# Side-chain swaps in a minibinder against a YHS domain-containing protein

The target was a YHS domain-containing protein from Gammaproteobacteria.

Target sequence, possibly a single domain of the protein: MTRFLMVIALFMSSVSYAQDAISTGFFSNKALNGYDTVAYFTDNQAVEGSAKFVTEYQGADWYFASQQHLDLFLIDPEKYAPQYGGYCAWAVSAKNDFAPSDPTKWAIVDGKLYLNYDQTIKQKWDLDPALHIQQADAHWPALINK

Starting minibinder sequence: MTAREILRILKAIERIIERLIERVASSPNPDSPESQAILERLVKEYGKTQRKILEAQRLIKFAKDNGFSDSYARRQ

Computed backbone of the complex, before any changes:
Amino acid sequence: MTRFLMVIALFMSSVSYAQDAISTGFFSNKALNGYDTVAYFTDNQAVEGSAKFVTEYQGADWYFASQQHLDLFLIDPEKYAPQYGGYCAWAVSAKNDFAPSDPTKWAIVDGKLYLNYDQTIKQKWDLDPALHIQQADAHWPALINK
Amino acid sequence: MTAREILRILKAIERIIERLIERVASSPNPDSPESQAILERLVKEYGKTQRKILEAQRLIKFAKDNGFSDSYARRQ
């Protein structure tokens, strides 16, 4: 009885409400829904990764299409990881908020990877990427620390 | 799958994890290393599920505010 009540109290007190640093699916811990974050830079396309080539980074599981891509990521993960944890770049910019992204709705601007929610949102973002990057960069530090 | 359907499933998962925690806490040896290891994993999964519930709620609001369908599960 007493131990049960203590476990419940400890359980309730340890619950975290912070947003995850990396966007993942609702029923998995995969960054980018398992797409290879390096492939955007090397192959200029969205490529699904494999369970054979996986690493943990910032609390999420990152999948790669090859050992070479996994090795590149391990050397410099910040070079290849998407901006804003892989959350929708337009949502961070225009709404100062989190939304998931579609790994096939991507852009590289000045060597940095940006993702958006769907085609319609990507089209909004594409109207002025520089503005959205500026606004999202300004919002992101406070947004992720809430 | 819609964000509302995702939210319903996540809340069901949350309840399952709560029941599993209660079961382990009520076991014959709840303080054993084995039981404590299970509880740590369950508490971690519970917190993750609660964060996903918040994310699903945000997606519902995001879709409503922008006039979009909340059919997120078909994004790939």

Nothing here was measured: every structure and every outcome is a computed prediction.

## 1. R58E

The swap R58E scored below the starting design. In the binder's second helix, Arg58 had hydrogen-bonded to target Gln19. Glutamate gave up that bond and put a negative charge near target Asp97, so repulsion probably contributed. Binder Val43 also lost contact with target Phe11.

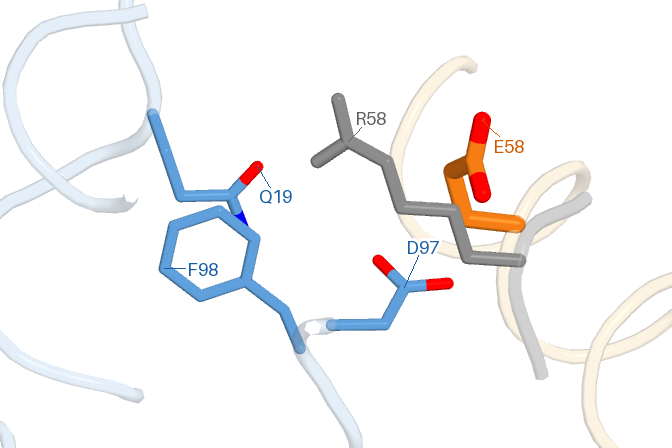
R58E beside target Gln19, Asp97 and Phe98, with the old side chain gray, the new one orange and target residues blue. In every panel, a dashed line is a polar contact in that particular model; some don't hold up in repeat predictions, and the text doesn't count them.

## 2. R75P

R75P scored level with the starting design and was not kept. Arg75, in the binder's tail, had rested against target Asn33 and Asp102 and hydrogen-bonded to the backbone of target Ser101. Proline only grazed Asn33, suggesting that those contacts were dispensable.

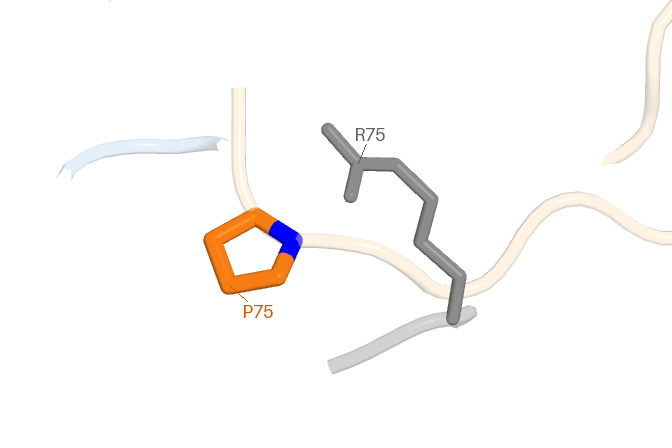
R75P, with the old binder laid onto the new pose and no target residue near enough to draw.

## 3. F68Y

The calculation favored F68Y, and this mutant became the best design so far. Phe68, in the binder's tail, had leaned on target Ile121. Tyrosine instead lay against target Tyr117 and Asp118 and hydrogen-bonded to the latter. A ring bearing a hydroxyl plausibly suited this partly aromatic, partly acidic patch. Elsewhere, binder Leu54 gained contact with target Tyr17, and binder Arg58 formed a salt bridge with target Asp97.

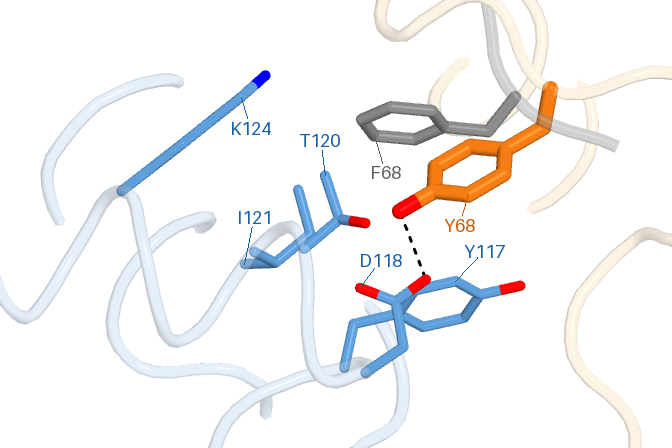
F68Y with target Tyr117, Asp118, Thr120, Ile121 and Lys124.

## 4. K52R, E55Q, A56V, Y68D

Together, K52R, E55Q, A56V and Y68D were predicted to bind worse than mutant 3. The three new helix residues still touched target Phe26, while Arg52 gained a salt bridge and Gln55 a hydrogen bond to target Asp20. Binder Asp68, however, kept none of tyrosine's contacts. Trading a ring for an acid at the patch around target Asp118 was a likely cost, though that swap was not isolated.

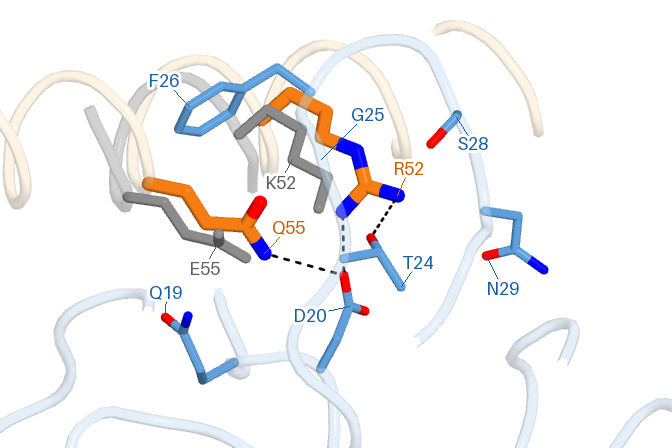
K52R and E55Q with target Gln19, Asp20, Thr24, Gly25 and Phe26.

## 5. L54Q

L54Q was predicted to be tolerated but offered no gain, so mutant 3 stayed. Like leucine, glutamine in the binder's second helix lay against target Tyr17. It added hydrogen bonds to target Ser16 and the Tyr17 backbone, which may only have repaid the cost of taking an amide out of water.

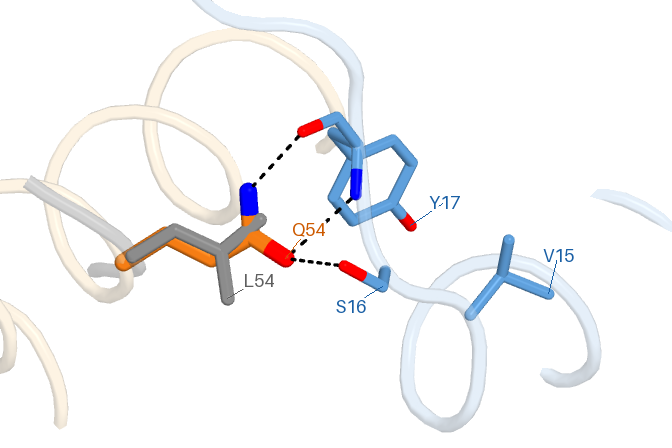
L54Q with target Val15, Ser16 and Tyr17.

## 6. Y68G

With Y68G, the binder was predicted to bind more weakly than mutant 3. Glycine lost the hydrogen bond to target Asp118 and only skimmed the surface the ring had covered. The bridge from binder Arg58 to target Asp97 also disappeared. New contacts elsewhere, including a backbone hydrogen bond from binder Ser69 to target Tyr117, apparently could not compensate.

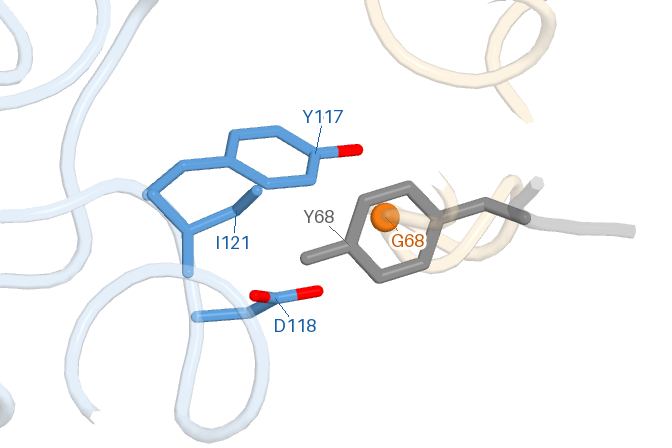
Y68G with target Tyr117, Asp118 and Ile121, the old binder laid onto the new pose.

## 7. A25V, R51L, R58Y, Y68Q

The mutant carrying A25V, R51L, R58Y and Y68Q scored far below the best design so far. It could not be placed reliably on the target, leaving its contacts unknown. Binder Ala25 had made no lasting contact, but Arg51, Arg58 and Tyr68 had engaged target Asp20, Asp97 and Asp118, respectively. Replacing the partners of all these acids at once may have been too much.

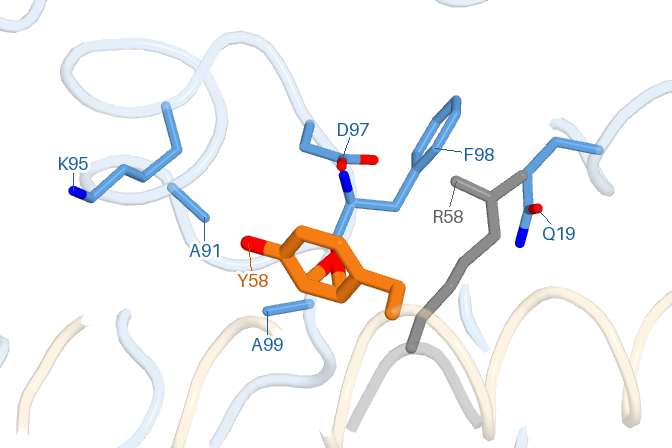
R58Y with target Gln19, Ala91, Lys95, Asp97, Phe98 and Ala99.

## 8. I9V, K48H, L59I, D65V

The combination of I9V, K48H, L59I and D65V was predicted to be very damaging. Binder Val9 still met target Phe27, and binder positions 48 and 65 remained peripheral. In the second helix, Ile59 retained target Phe26 and Pro100 but lost Tyr117, perhaps because isoleucine branches closer to the backbone than leucine. Binder Tyr68 also moved its hydrogen bond from target Asp118 to Lys124. No single swap could be blamed.

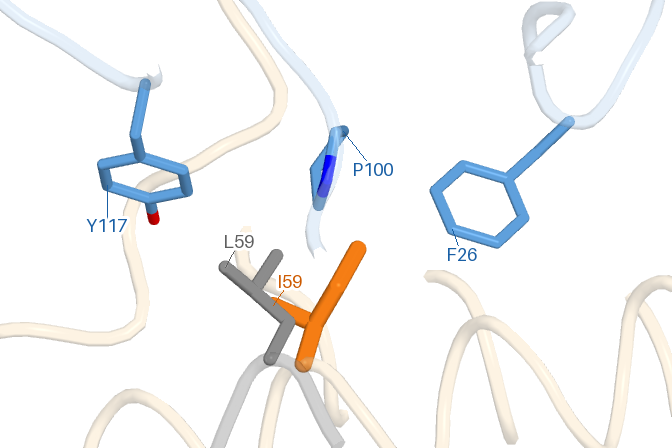
L59I with target Phe26, Pro100 and Tyr117.

## 9. G47Y

G47Y left the prediction essentially unchanged and was not retained. Gly47, in the binder's second helix, had hardly reached target Ser16. Tyrosine spread over target Ile8, Val15 and Tyr17 and hydrogen-bonded to the last. Binder Leu54 meanwhile lost its hold on target Tyr17, which may have offset the gain.

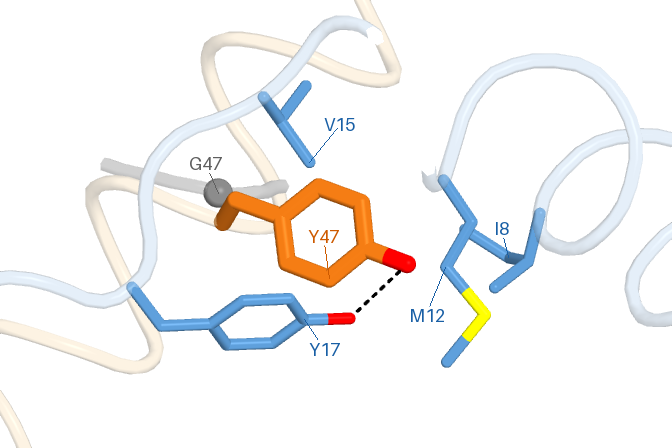
G47Y with target Ile8, Met12, Val15 and Tyr17.

## 10. L39I, K52A, R58V, R74I

As a set, L39I, K52A, R58V and R74I were strongly disfavored by the calculation. Each shed contacts. Ala52 lacked lysine's hydrogen bonds to target Thr24 and Gly25, and Val58 lacked arginine's polar links to target Gln19 and Asp97. Ile39 lost target Phe4, while Ile74 in the tail let go of target Asp102 and Tyr117. Nonpolar side chains cannot supply hydrogen bonds or charge, a plausible reason for the combined decline.

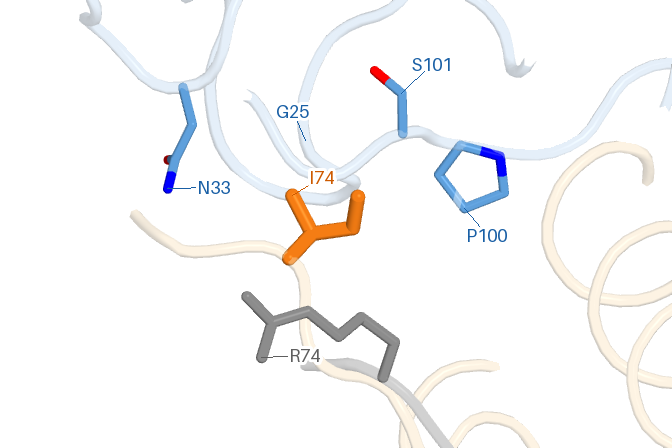
R74I with target Gly25, Asn33, Pro100 and Ser101, the old binder laid onto the new pose.

## 11. A25L, V43I, Q50V, R74Y

With A25L, V43I, Q50V and R74Y, the design scored on a par with mutant 3, which remained the best design so far. Leu25 in the binder's first helix reached target Arg3, Phe4 and Val7. In the second helix, Ile43 kept target Phe11 and Val50 settled against target Tyr17. Binder Tyr74 covered target Phe26, Pro100 and Tyr117 but lacked arginine's hydrogen bond to the Tyr117 backbone. The added nonpolar contact brought no net predicted benefit.

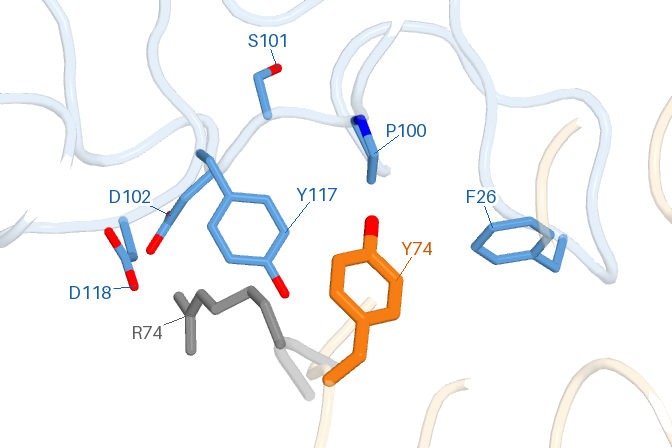
R74Y with target Phe26, Pro100, Ser101, Asp102, Tyr117 and Asp118.

## 12. D65E

D65E was neutral in the calculation and was set aside. Near the end of the binder's second helix, Asp65 had no stable partner, and the longer glutamate only brushed target Lys95. Binder Lys61 gained a salt bridge to target Asp97, while binder Leu39 lost target Phe4.

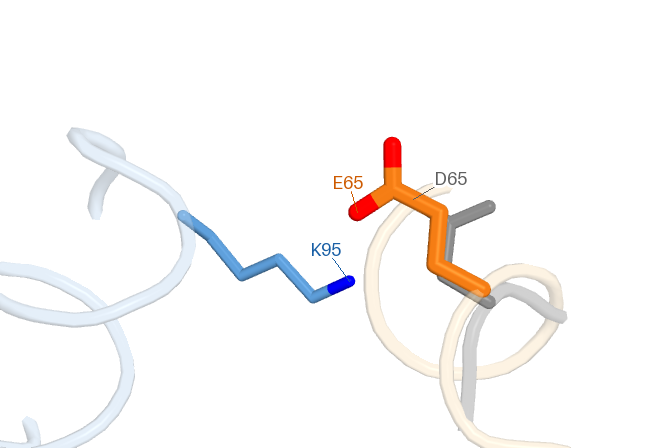
D65E with target Lys95.

## 13. F62V

F62V was predicted to bind far more weakly than the best design so far. From the binder's second helix, Phe62 had nestled among target Trp90, Ala91, Ala99, Tyr117 and Ile121. Valine held none of them, the binder shifted, and its Tyr68 lost target Asp118. This lone swap pointed to the large ring as an anchor in a hydrophobic pocket.

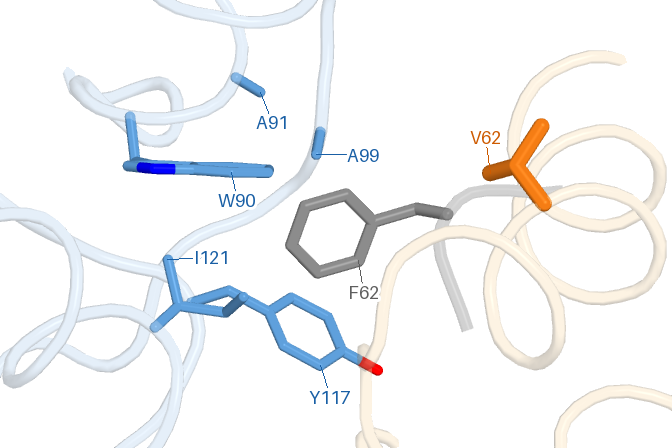
F62V with target Trp90, Ala91, Ala99, Tyr117 and Ile121.

## 14. M1G, D31S, F62D, N66E

Combining M1G, D31S, F62D and N66E gave a mutant that scored far below mutant 3. The swaps at binder loop positions 1 and 31 removed only faint contacts. Asp62 left the hydrophobic pocket unfilled, and the binder again shifted, although its Glu66 formed a salt bridge with target Lys95. Given F62V, losing the ring was the likeliest cause.

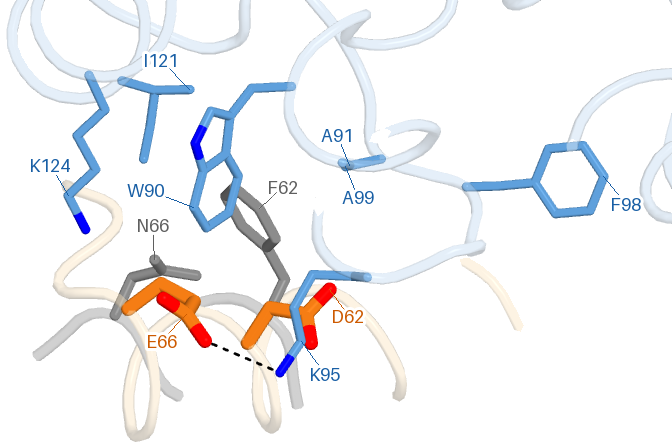
F62D and N66E with target Trp90, Ala91, Lys95, Phe98, Ala99, Ile121 and Lys124.

## 15. L10D, D31N, V43S, Y46E

The swaps L10D, D31N, V43S and Y46E were predicted to be severely damaging, and no trustworthy arrangement of the complex emerged. Binder Leu10 and Val43 had touched target Phe27 and Phe11, respectively, whereas binder Asp31 and Tyr46 had made little or no contact. Polar replacements may have spoiled those greasy contacts or the packing between the binder's own helices.

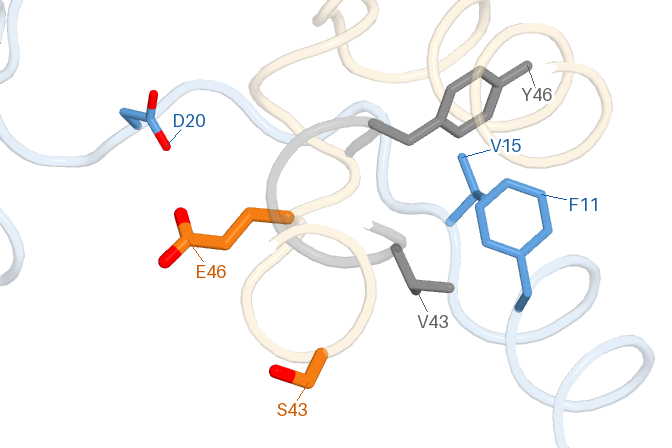
V43S and Y46E with target Phe11, Val15 and Asp20, the mutant laid onto the earlier design's pose.

## 16. K48H, N66E, Y68L, R74N

K48H, N66E, Y68L and R74N were predicted to be tolerated as a group, without displacing mutant 3. Binder His48 and Asn74 had no lasting partners. Leu68 lost the hydrogen bond to target Asp118 but sat against target Tyr117, Thr120 and Ile121. Glu66, at the end of the second helix, bridged to target Lys95 and Lys124. Gains and losses may have cancelled.

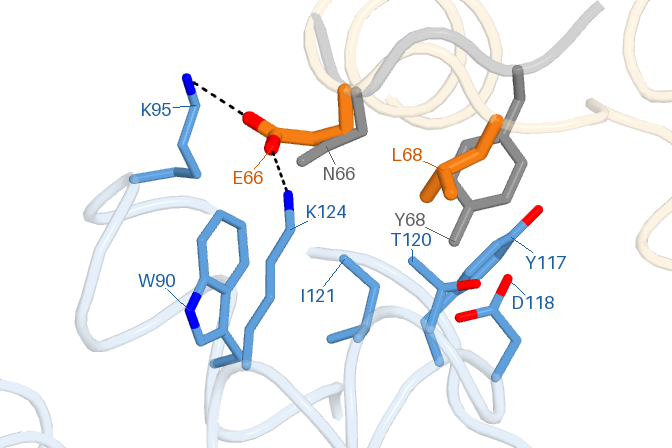
Y68L and N66E with target Trp90, Lys95, Tyr117, Asp118, Thr120, Ile121 and Lys124.

## 17. E18Q, E22L, N66E, R74Y

The mutant with E18Q, E22L, N66E and R74Y was predicted to bind more tightly than mutant 3 and became the best design so far. In the binder's first helix, Gln18 scarcely reached target Met12, and Leu22 made no lasting target contact. Glu66 stayed against target Trp90 and replaced asparagine's hydrogen bond to target Lys124 with salt bridges to both Lys95 and Lys124. Tyr74 again covered target Phe26, Pro100 and Tyr117.

An acid between lysines and a ring on a nonpolar patch both made chemical sense. Yet each swap had also appeared in a neutral mutant, so neither could take the credit alone.

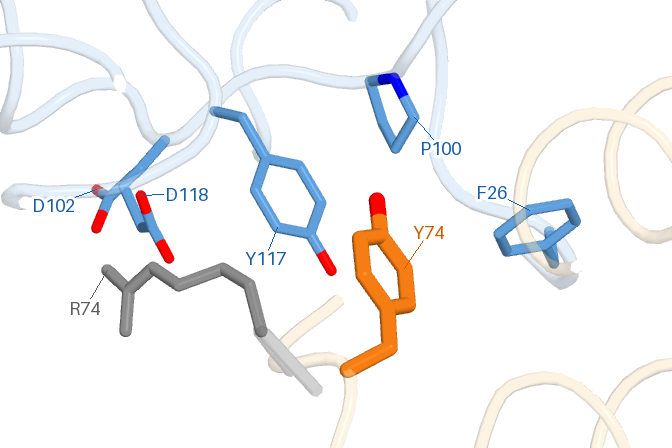
R74Y with target Phe26, Pro100, Asp102, Tyr117 and Asp118.

## 18. Q50M

Q50M scored about the same as mutant 17 and was not adopted. In the binder's second helix, methionine preserved glutamine's contact with target Tyr17 but not its hydrogen bond. Either that bond mattered little or new contacts, such as binder Tyr46 against target Met12, made up for it.

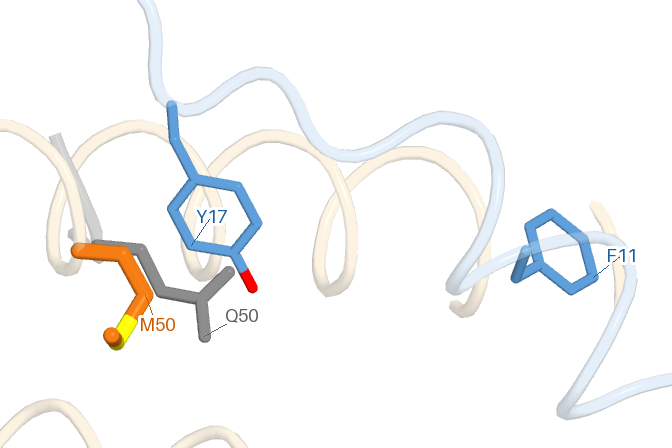
Q50M with target Phe11 and Tyr17.

## 19. I6F, I21L, A56L, L59I

With I6F, I21L, A56L and L59I, the binder was predicted to bind far worse than mutant 17. Its position 21 stayed marginal. The bulkier Phe6 and Leu56 still met target Phe26, but binder Met1, Ile9 and Leu10 all lost target Phe27, possibly through crowding. Ile59 again failed to reach target Tyr117. These effects could not be separated.

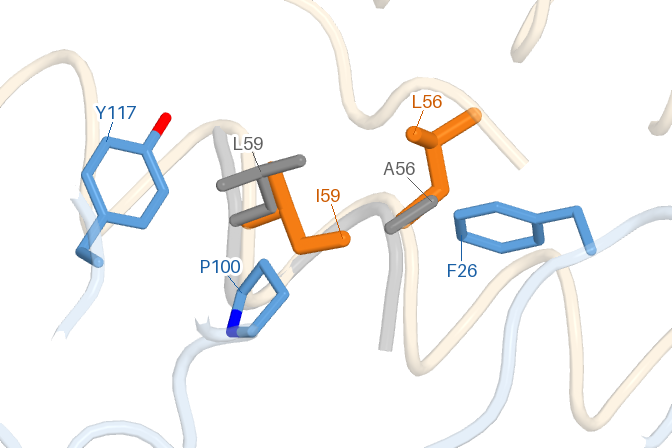
L59I and A56L with target Phe26, Pro100 and Tyr117.

## The final design and what the predictions favor

Mutant 17 was the best overall. It carried E18Q, E22L, N66E, F68Y and R74Y, scored above the start, and had a confidently predicted interface.

Final sequence: MTAREILRILKAIERIIQRLILRVASSPNPDSPESQAILERLVKEYGKTQRKILEAQRLIKFAKDEGYSDSYAYRQ

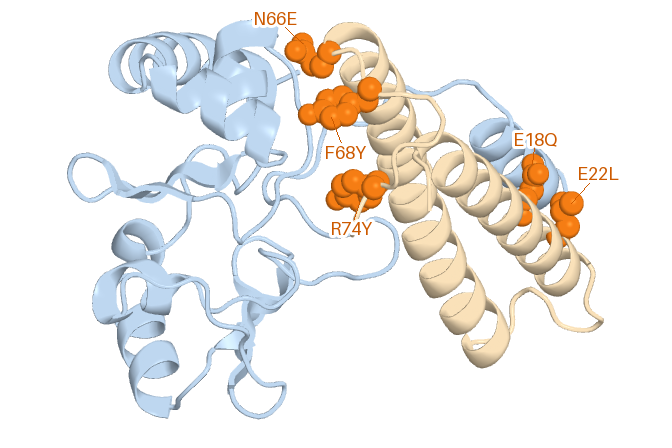
The whole final complex, with the target pale blue, the binder pale orange and side chains that differ from the start as orange spheres.

Single swaps gave the firmest lessons. The predictions favor a large aromatic side chain at binder position 62, in the pocket by target Trp90. They favor tyrosine at 68, beside target Tyr117 and Asp118, although leucine was tolerated alongside other swaps. At 58 they favor arginine, facing target Gln19 and Asp97.

Combined swaps gave more tentative support to binder Glu66 between target Lys95 and Lys124, and to binder Leu59 and Tyr74 against target Phe26, Pro100 and Tyr117. The same holds for binder Arg51 facing target Asp20, binder Lys52 facing target Thr24 and Gly25, and aliphatic side chains at binder positions 6, 9, 10 and 13 around target Phe27.

Binder positions 47, 50, 54, 65 and 75 accepted the swaps tried without benefit, even when contacts were added. The predictions argue against shrinking Phe62, stripping the side chain from 68 or putting an acid at 58. Less certainly, they discourage isoleucine at 59, extra bulk at 6 and 56, and polar residues at 10 and 43, where the binder meets the target's phenylalanines.